User: The target is a bacterial MarR family protein.

Target sequence: MREYRFDGNFLYYVRLLKRRYEDCLIAAAKRCNLTLPEADVLCFLRENPEFDTARDVAMYRDVSRAYVSKAVEALVARGYLEIRRDEGDRRFQHLSISERAAEPAEILHEAQHAFYRDVTENLADAEVAELLRLIGKCAKRLEQGRPHRVPAHTGGRKQGF

Starting minibinder sequence: GEEEEERAVRSRLDPLFITLKRSSDTEERLRAIREIAEIIRRYSRSSNERVRAAAYSAYARMYMQAYDDDDDDDEEIAAAIRDALDSLASQ

Here is the predicted structure of the unmutated complex.
Amino acid sequence: MREYRFDGNFLYYVRLLKRRYEDCLIAAAKRCNLTLPEADVLCFLRENPEFDTARDVAMYRDVSRAYVSKAVEALVARGYLEIRRDEGDRRFQHLSISERAAEPAEILHEAQHAFYRDVTENLADAEVAELLRLIGKCAKRLEQGRPHRVPAHTGGRKQGF
Amino acid sequence: GEEEEERAVRSRLDPLFITLKRSSDTEERLRAIREIAEIIRRYSRSSNERVRAAAYSAYARMYMQAYDDDDDDDEEIAAAIRDALDSLASQ
């Protein structure tokens, strides 16, 4: 029987990928005079325009409200984000990337793409497709085993600051 | 070039995802799911790596909507998204 040591190598590789991605994004952010959190917010909103609230950003990037709130404030102050309040429900604020942020947003997008291309450079196209398929199967397995979700009235996992 | 083709695919996907997220018309949302799934199916095997990446990103975007708490009350839509994701993953 062969033994796999997932906790040592797997977690290291996950952290390495995350760190290298962040280093790449930090470098691009510096060229745009943005911090990493500000670049994160712009990248997320550009790639997911249907998820346009600060809550969405915090949830799907798995970051604190403080992380997102500070970045949004800075981006609004620079004219890179616009906030539209929901007239029917003032608790909801919708974010959109302004035209002034179009060039920074494109620079950040190209940096992300360059990172993905670099990390898969030694993989054949079939291997990249297989990697993504296998990750998807693991995610599907985790979702299938998940118990019924209990409605949360107090927010997500990182409630508070 | 490759970048232009990628942008064309994304410009087809973005309005569909906005419809899926925001439309109050169930039939309109179901049509968006079907169209997104067809785009993913077609372009996940593209020879253009940027286009393949856009298709894989679209799969992830559907997954995010399937498990979004804000849409829990629309079980018909959530089930349709999950069925589409299952179908795409099995190919």

All structures and binding effects here are computed predictions, not measurements.

What does Y56→R do in the binder's third helix?

Expert: This candidate is predicted to bind more weakly. Y56 rests against target L132, while with arginine the binder cannot be placed reliably. A charged group probably suits that hydrophobic spot poorly. The starting design stays.

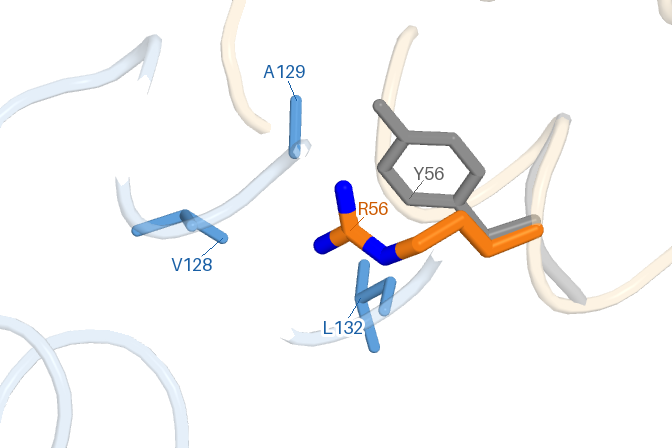
Y56→R overlaid on the earlier pose near target V128, A129 and L132, with the old side chain gray, the new one orange and target residues blue. These views use one predicted model apiece and draw its polar contacts as dashes; some don't hold up in repeat predictions, and the text doesn't count them.

User: What about E3→R, in the first helix?

Expert: That swap is expected to help. E3 sits near the similarly negative target E110, whereas arginine forms salt bridges with target E106 and E110, probably turning repulsion into attraction. Binder R7 also pairs with target E106. This becomes the best design so far.

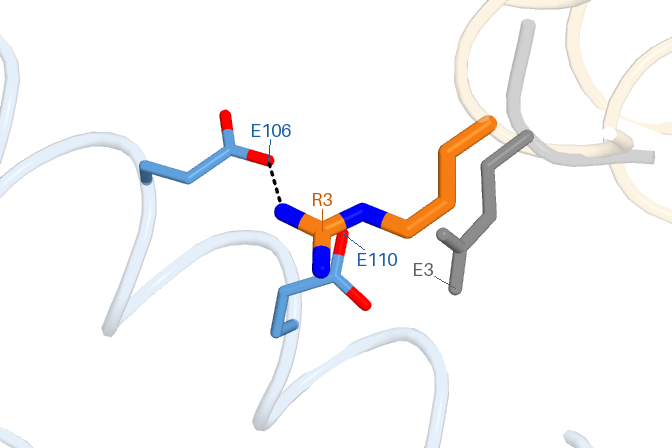
E3→R with target E106 and E110.

User: And S57→N/A89→L, in the third and fourth helices?

Expert: Together they give a predicted gain, and both carry forward. Neither original residue touches the target consistently. N57 now grazes target E47, and L89 lies against target R133 and K137. Leucine can suit the nonpolar stems of those side chains, but neither swap is tested alone.

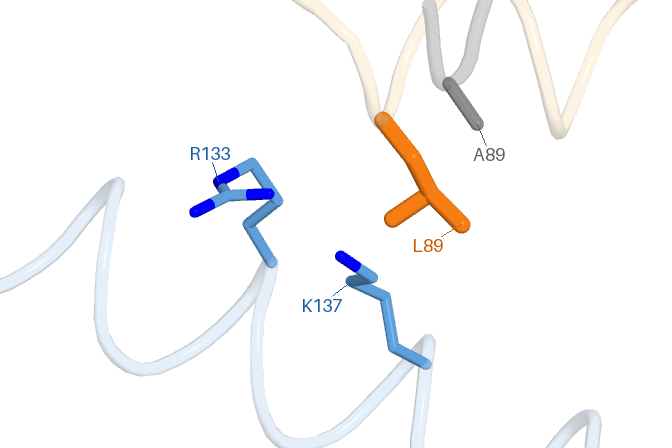
A89→L with target R133 and K137.

User: How does R22→K fare, at the end of the first helix?

Expert: It is inferior by the score. Lysine keeps the salt bridge to target D52 but loses arginine's hydrogen bond to the backbone of target P49. That bond seems to outweigh arginine's closeness to the positive target R84.

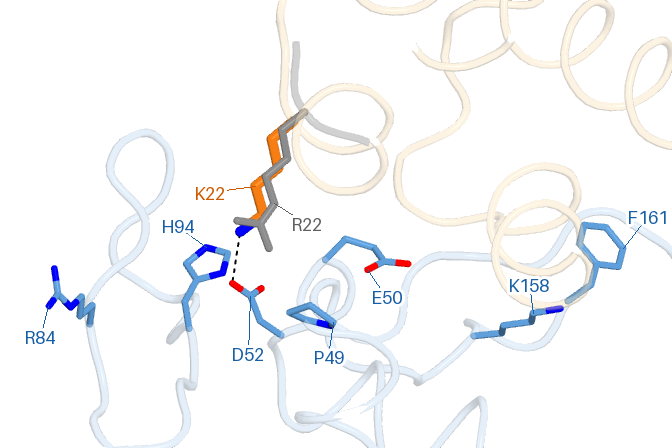
R22→K with target P49, D52 and R84.

User: What if the swap is R22→W?

Expert: The predicted loss is large. Tryptophan touches target H94 and hydrogen-bonds to the backbone of target E50, but gives up the links to D52 and P49. Binder R10 also loses its bond to the backbone of target R46. A bulky ring apparently cannot replace arginine's combination of charge and hydrogen bonding.

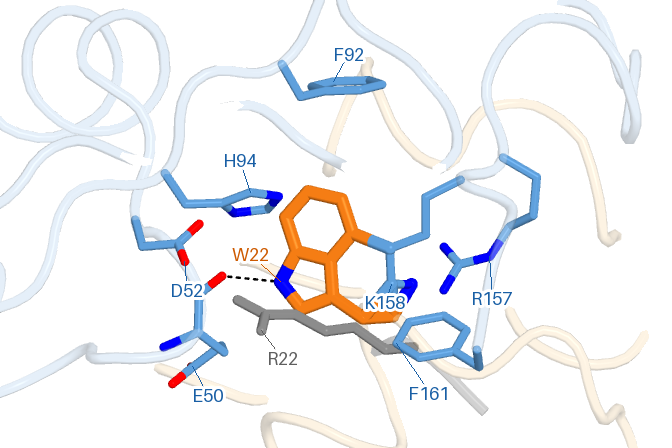
R22→W with target E50, D52 and H94.

User: What happens with S23→A, in the adjoining loop?

Expert: It is expected to hurt. Serine has no lasting target contact, and alanine only brushes target R157. Farther away, a backbone hydrogen bond between binder M64 and target Y60 disappears, but the local contacts do not explain the result.

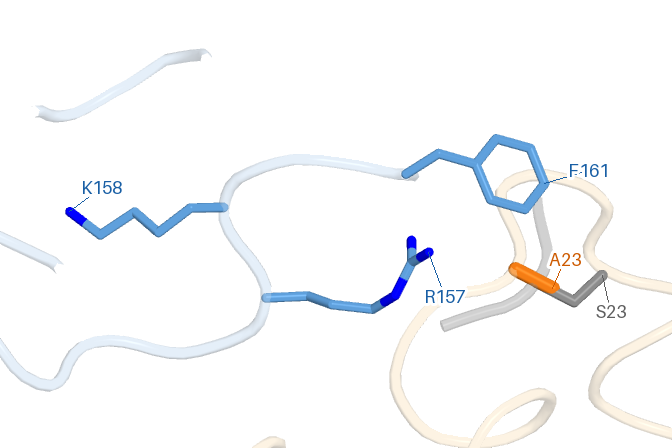
S23→A with target R157, K158 and F161.

User: And E49→N, in the third helix?

Expert: This candidate is predicted to bind more weakly. E49 lies against target H113 and R117, hydrogen-bonding to the histidine and forming a salt bridge with the arginine. The shorter, uncharged asparagine only skims these and target D125. Binder Y56 also loses contact with target A129.

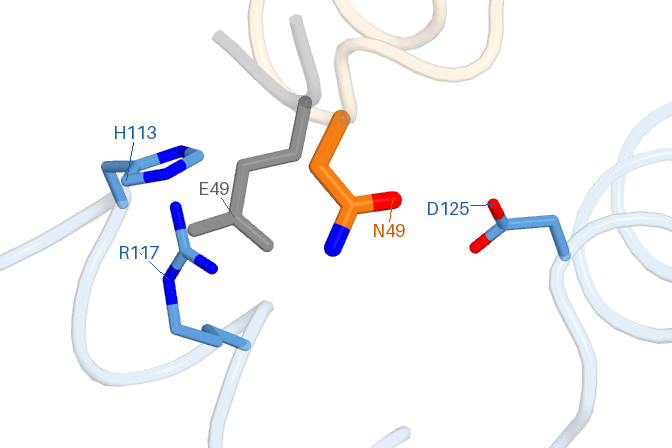
E49→N with target H113, R117 and D125.

User: How about E49→Q?

Expert: It is predicted to be about neutral, so E49 stays. Glutamine lacks the salt bridge but settles against target Y116 and R117. Since it matches glutamate's length and asparagine does not, reach may matter more than charge here.

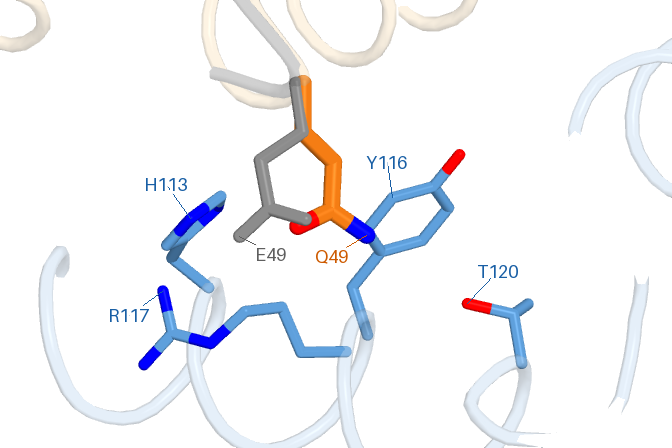
E49→Q with target H113, Y116 and R117.

User: What does R52→V do, a turn along that helix?

Expert: It is predicted to be deleterious. R52 forms a salt bridge with target D125, while valine only grazes target L132, probably too little to compensate. Binder R10's bond to the backbone of target R46 also goes.

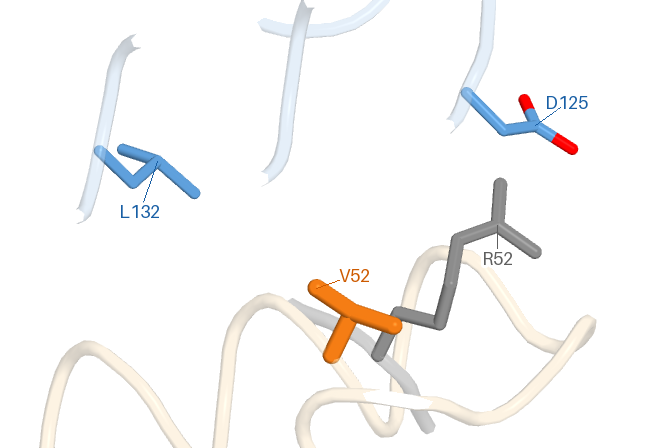
R52→V with target D125 and L132.

User: And Q65→S, late in the same helix?

Expert: This candidate is superior by the score and becomes the best design so far. Glutamine lightly touches target E50 and F51, and serine just brushes F51. Binder R10 loses its bond to target R46 here too, so the contacts offer no clear reason for the gain.

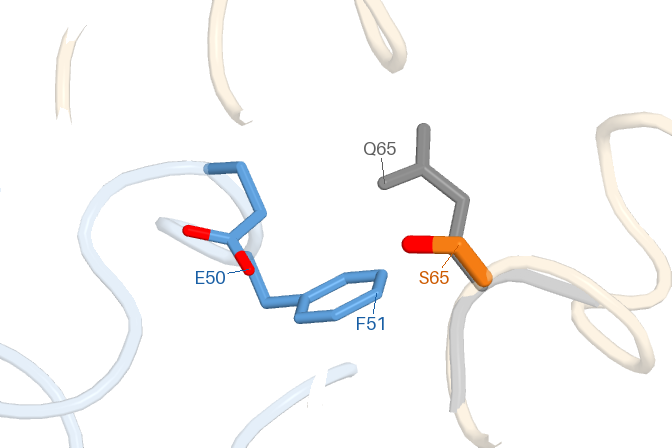
Q65→S with target E50 and F51.

User: What about R10→N, in the first helix?

Expert: The swap is a predicted loss. R10 now sits near the positive target R46, and asparagine has no persistent contact. Removing a like charge would ordinarily seem favorable, so the contacts leave this unexplained.

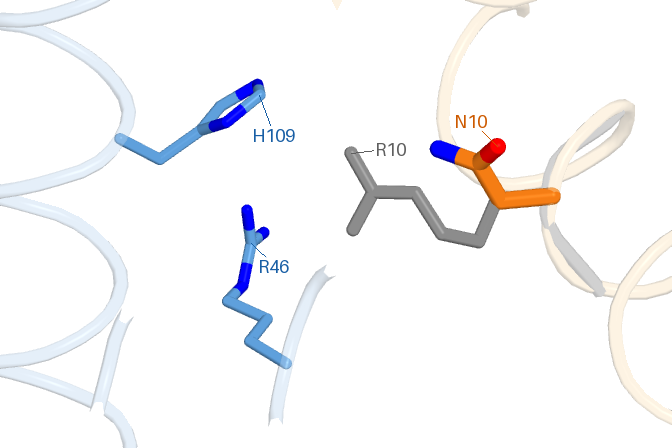
R10→N with target R46 and H109.

User: How does R50→Y fare, in the third helix?

Expert: Predicted binding is about unchanged, and R50 stays. Tyrosine gives up the salt bridge to target E110, but still leans on target H113 and adds a hydrogen bond to target R117. These changes, with others elsewhere, appear to balance.

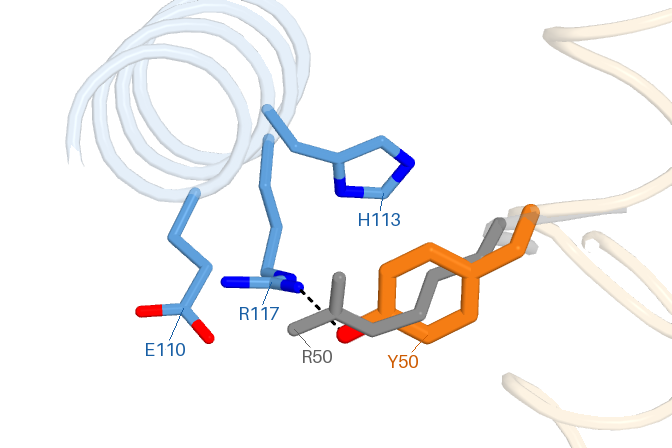
R50→Y with target E110, H113 and R117.

User: And K21→N, in the first helix?

Expert: It is predicted to bind far more weakly. Lysine lies along target E50 and F51. Asparagine keeps E50 and gains a backbone hydrogen bond with target R157, but loses F51. Binder M64, Y67 and D69 also lose their packing with target F44, E143 and R149, respectively, suggesting that lysine's long stem helps seat the wider interface.

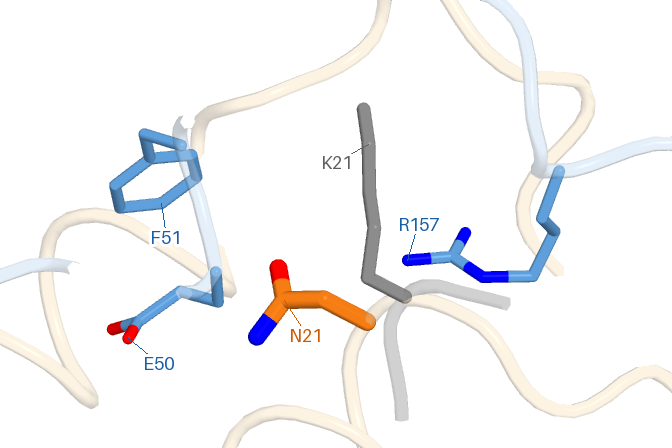
K21→N with target E50, F51 and R157.

User: What comes of E49→A/R50→M, in the third helix?

Expert: The pair is expected to hurt. Alanine drops the contacts with target H113 and R117, while methionine loses the salt bridge to target E110 and hardly reaches H113. Thinner contact across this patch is a plausible cause, though the swaps' shares cannot be separated.

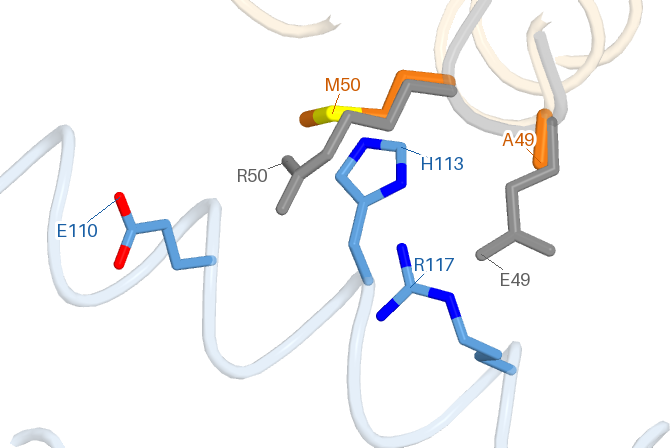
E49→A/R50→M with target E110, H113 and R117.

User: And R50→T/D73→Q, which includes a loop position?

Expert: This candidate is inferior by the score. Threonine loses the salt bridge to target E110 and only skims target H113, which binder E49 also lets go of. Binder position 73 has no stable target contact either way. That points toward the short threonine, without isolating it.

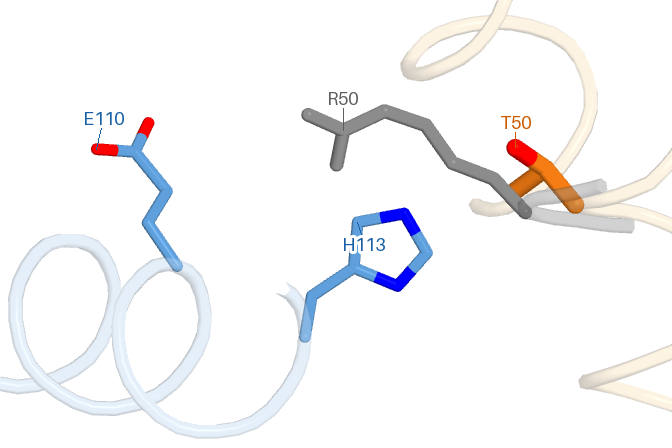
R50→T with target E110 and H113.

User: What does Y63→M do, in the third helix?

Expert: The candidate is predicted to bind more tightly and becomes the best design so far. Methionine gives up tyrosine's hydrogen bonds to the backbone of target A139 and K140, yet still nestles against both and E143, and adds target G136. Binder Y67 gains contact with target Q144, and binder L89 a backbone hydrogen bond with target R133. A flexible nonpolar chain may fit this helix better than a rigid ring.

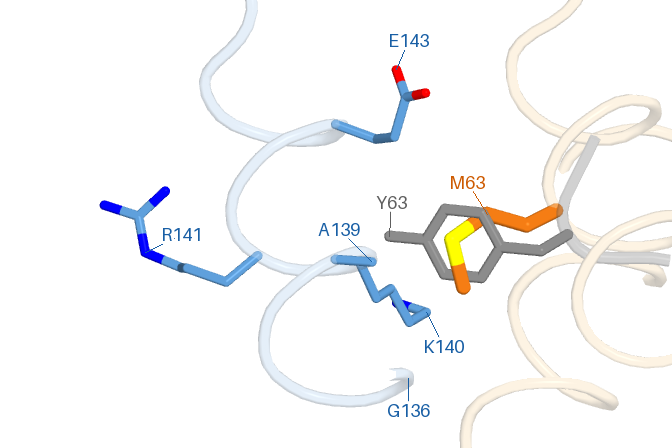
Y63→M with target G136, A139, K140 and E143.

User: How about F17→Y, in the first helix?

Expert: It is predicted to be deleterious. Either ring rests on target E50, so the added hydroxyl brings no new partner. Binder Y67 and D69 lose their links to target R146, though the local contacts do not show why.

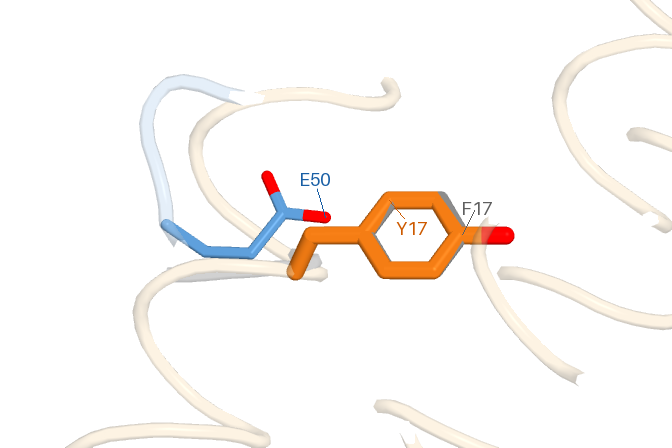
F17→Y with target E50.

User: And R22→Q/R82→D, in the first and fourth helices?

Expert: This is a large predicted loss, with no reliable placement of the binder. Glutamine removes the charge that pairs with target D52, and aspartate reverses the charge of a residue that only grazes target K140. The other swaps at binder position 22 make it the likelier cause, but both could contribute.

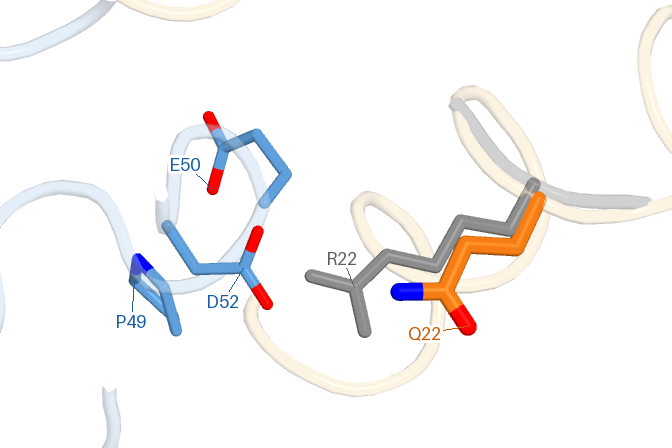
R22→Q overlaid on the earlier pose near target P49, E50 and D52.

User: Which design is best overall?

Expert: The one carrying E3→R/S57→N/Y63→M/Q65→S/A89→L. It is predicted to bind far more tightly than the start, and its interface is modelled with confidence.

Final sequence: GEREEERAVRSRLDPLFITLKRSSDTEERLRAIREIAEIIRRYSRSSNERVRAAAYNAYARMMMSAYDDDDDDDEEIAAAIRDALDSLLSQ

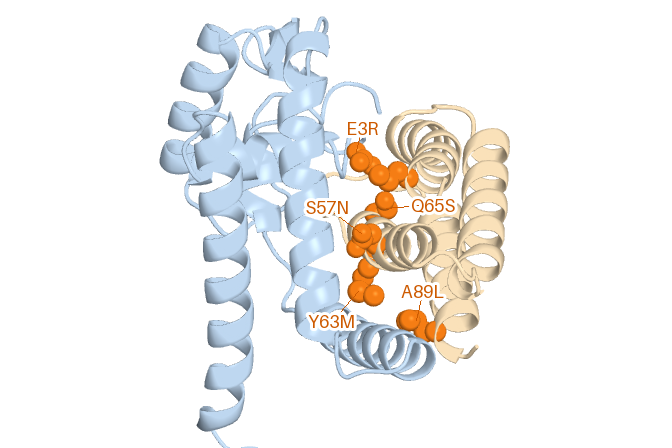
The final complex, with the target pale blue, the binder pale orange and the side chains that differ from the start as orange spheres.

User: What does this target want from a binder?

Expert: The predictions favor arginines facing its acidic residues: binder R3 at target E106 and E110, binder R52 at target D125, and binder R22 at target D52, where it also bonds to the backbone of P49.

They also favor side chains long enough to lie across its surface. Binder K21 covers target E50 and F51. Around target H113 and R117, glutamate or glutamine serves at binder position 49, and arginine or tyrosine at 50.

Aromatic and nonpolar residues supply further modelled packing: binder Y56 at target L132, binder M63 along the target helix from G136 to E143, and binder M64, never varied, at target F44, F51 and Y60. Binder L89 meets target K137, though its predicted benefit is only seen together with N57. A small serine is preferred to glutamine at binder position 65, for unclear reasons.

The predictions argue against an acid at binder position 3, arginine at 56, shorter side chains at 21, 49 or 52, and replacing R22, even with lysine. They also favor keeping binder R10, F17 and S23, where swaps that look harmless from the local contacts are expected to hurt.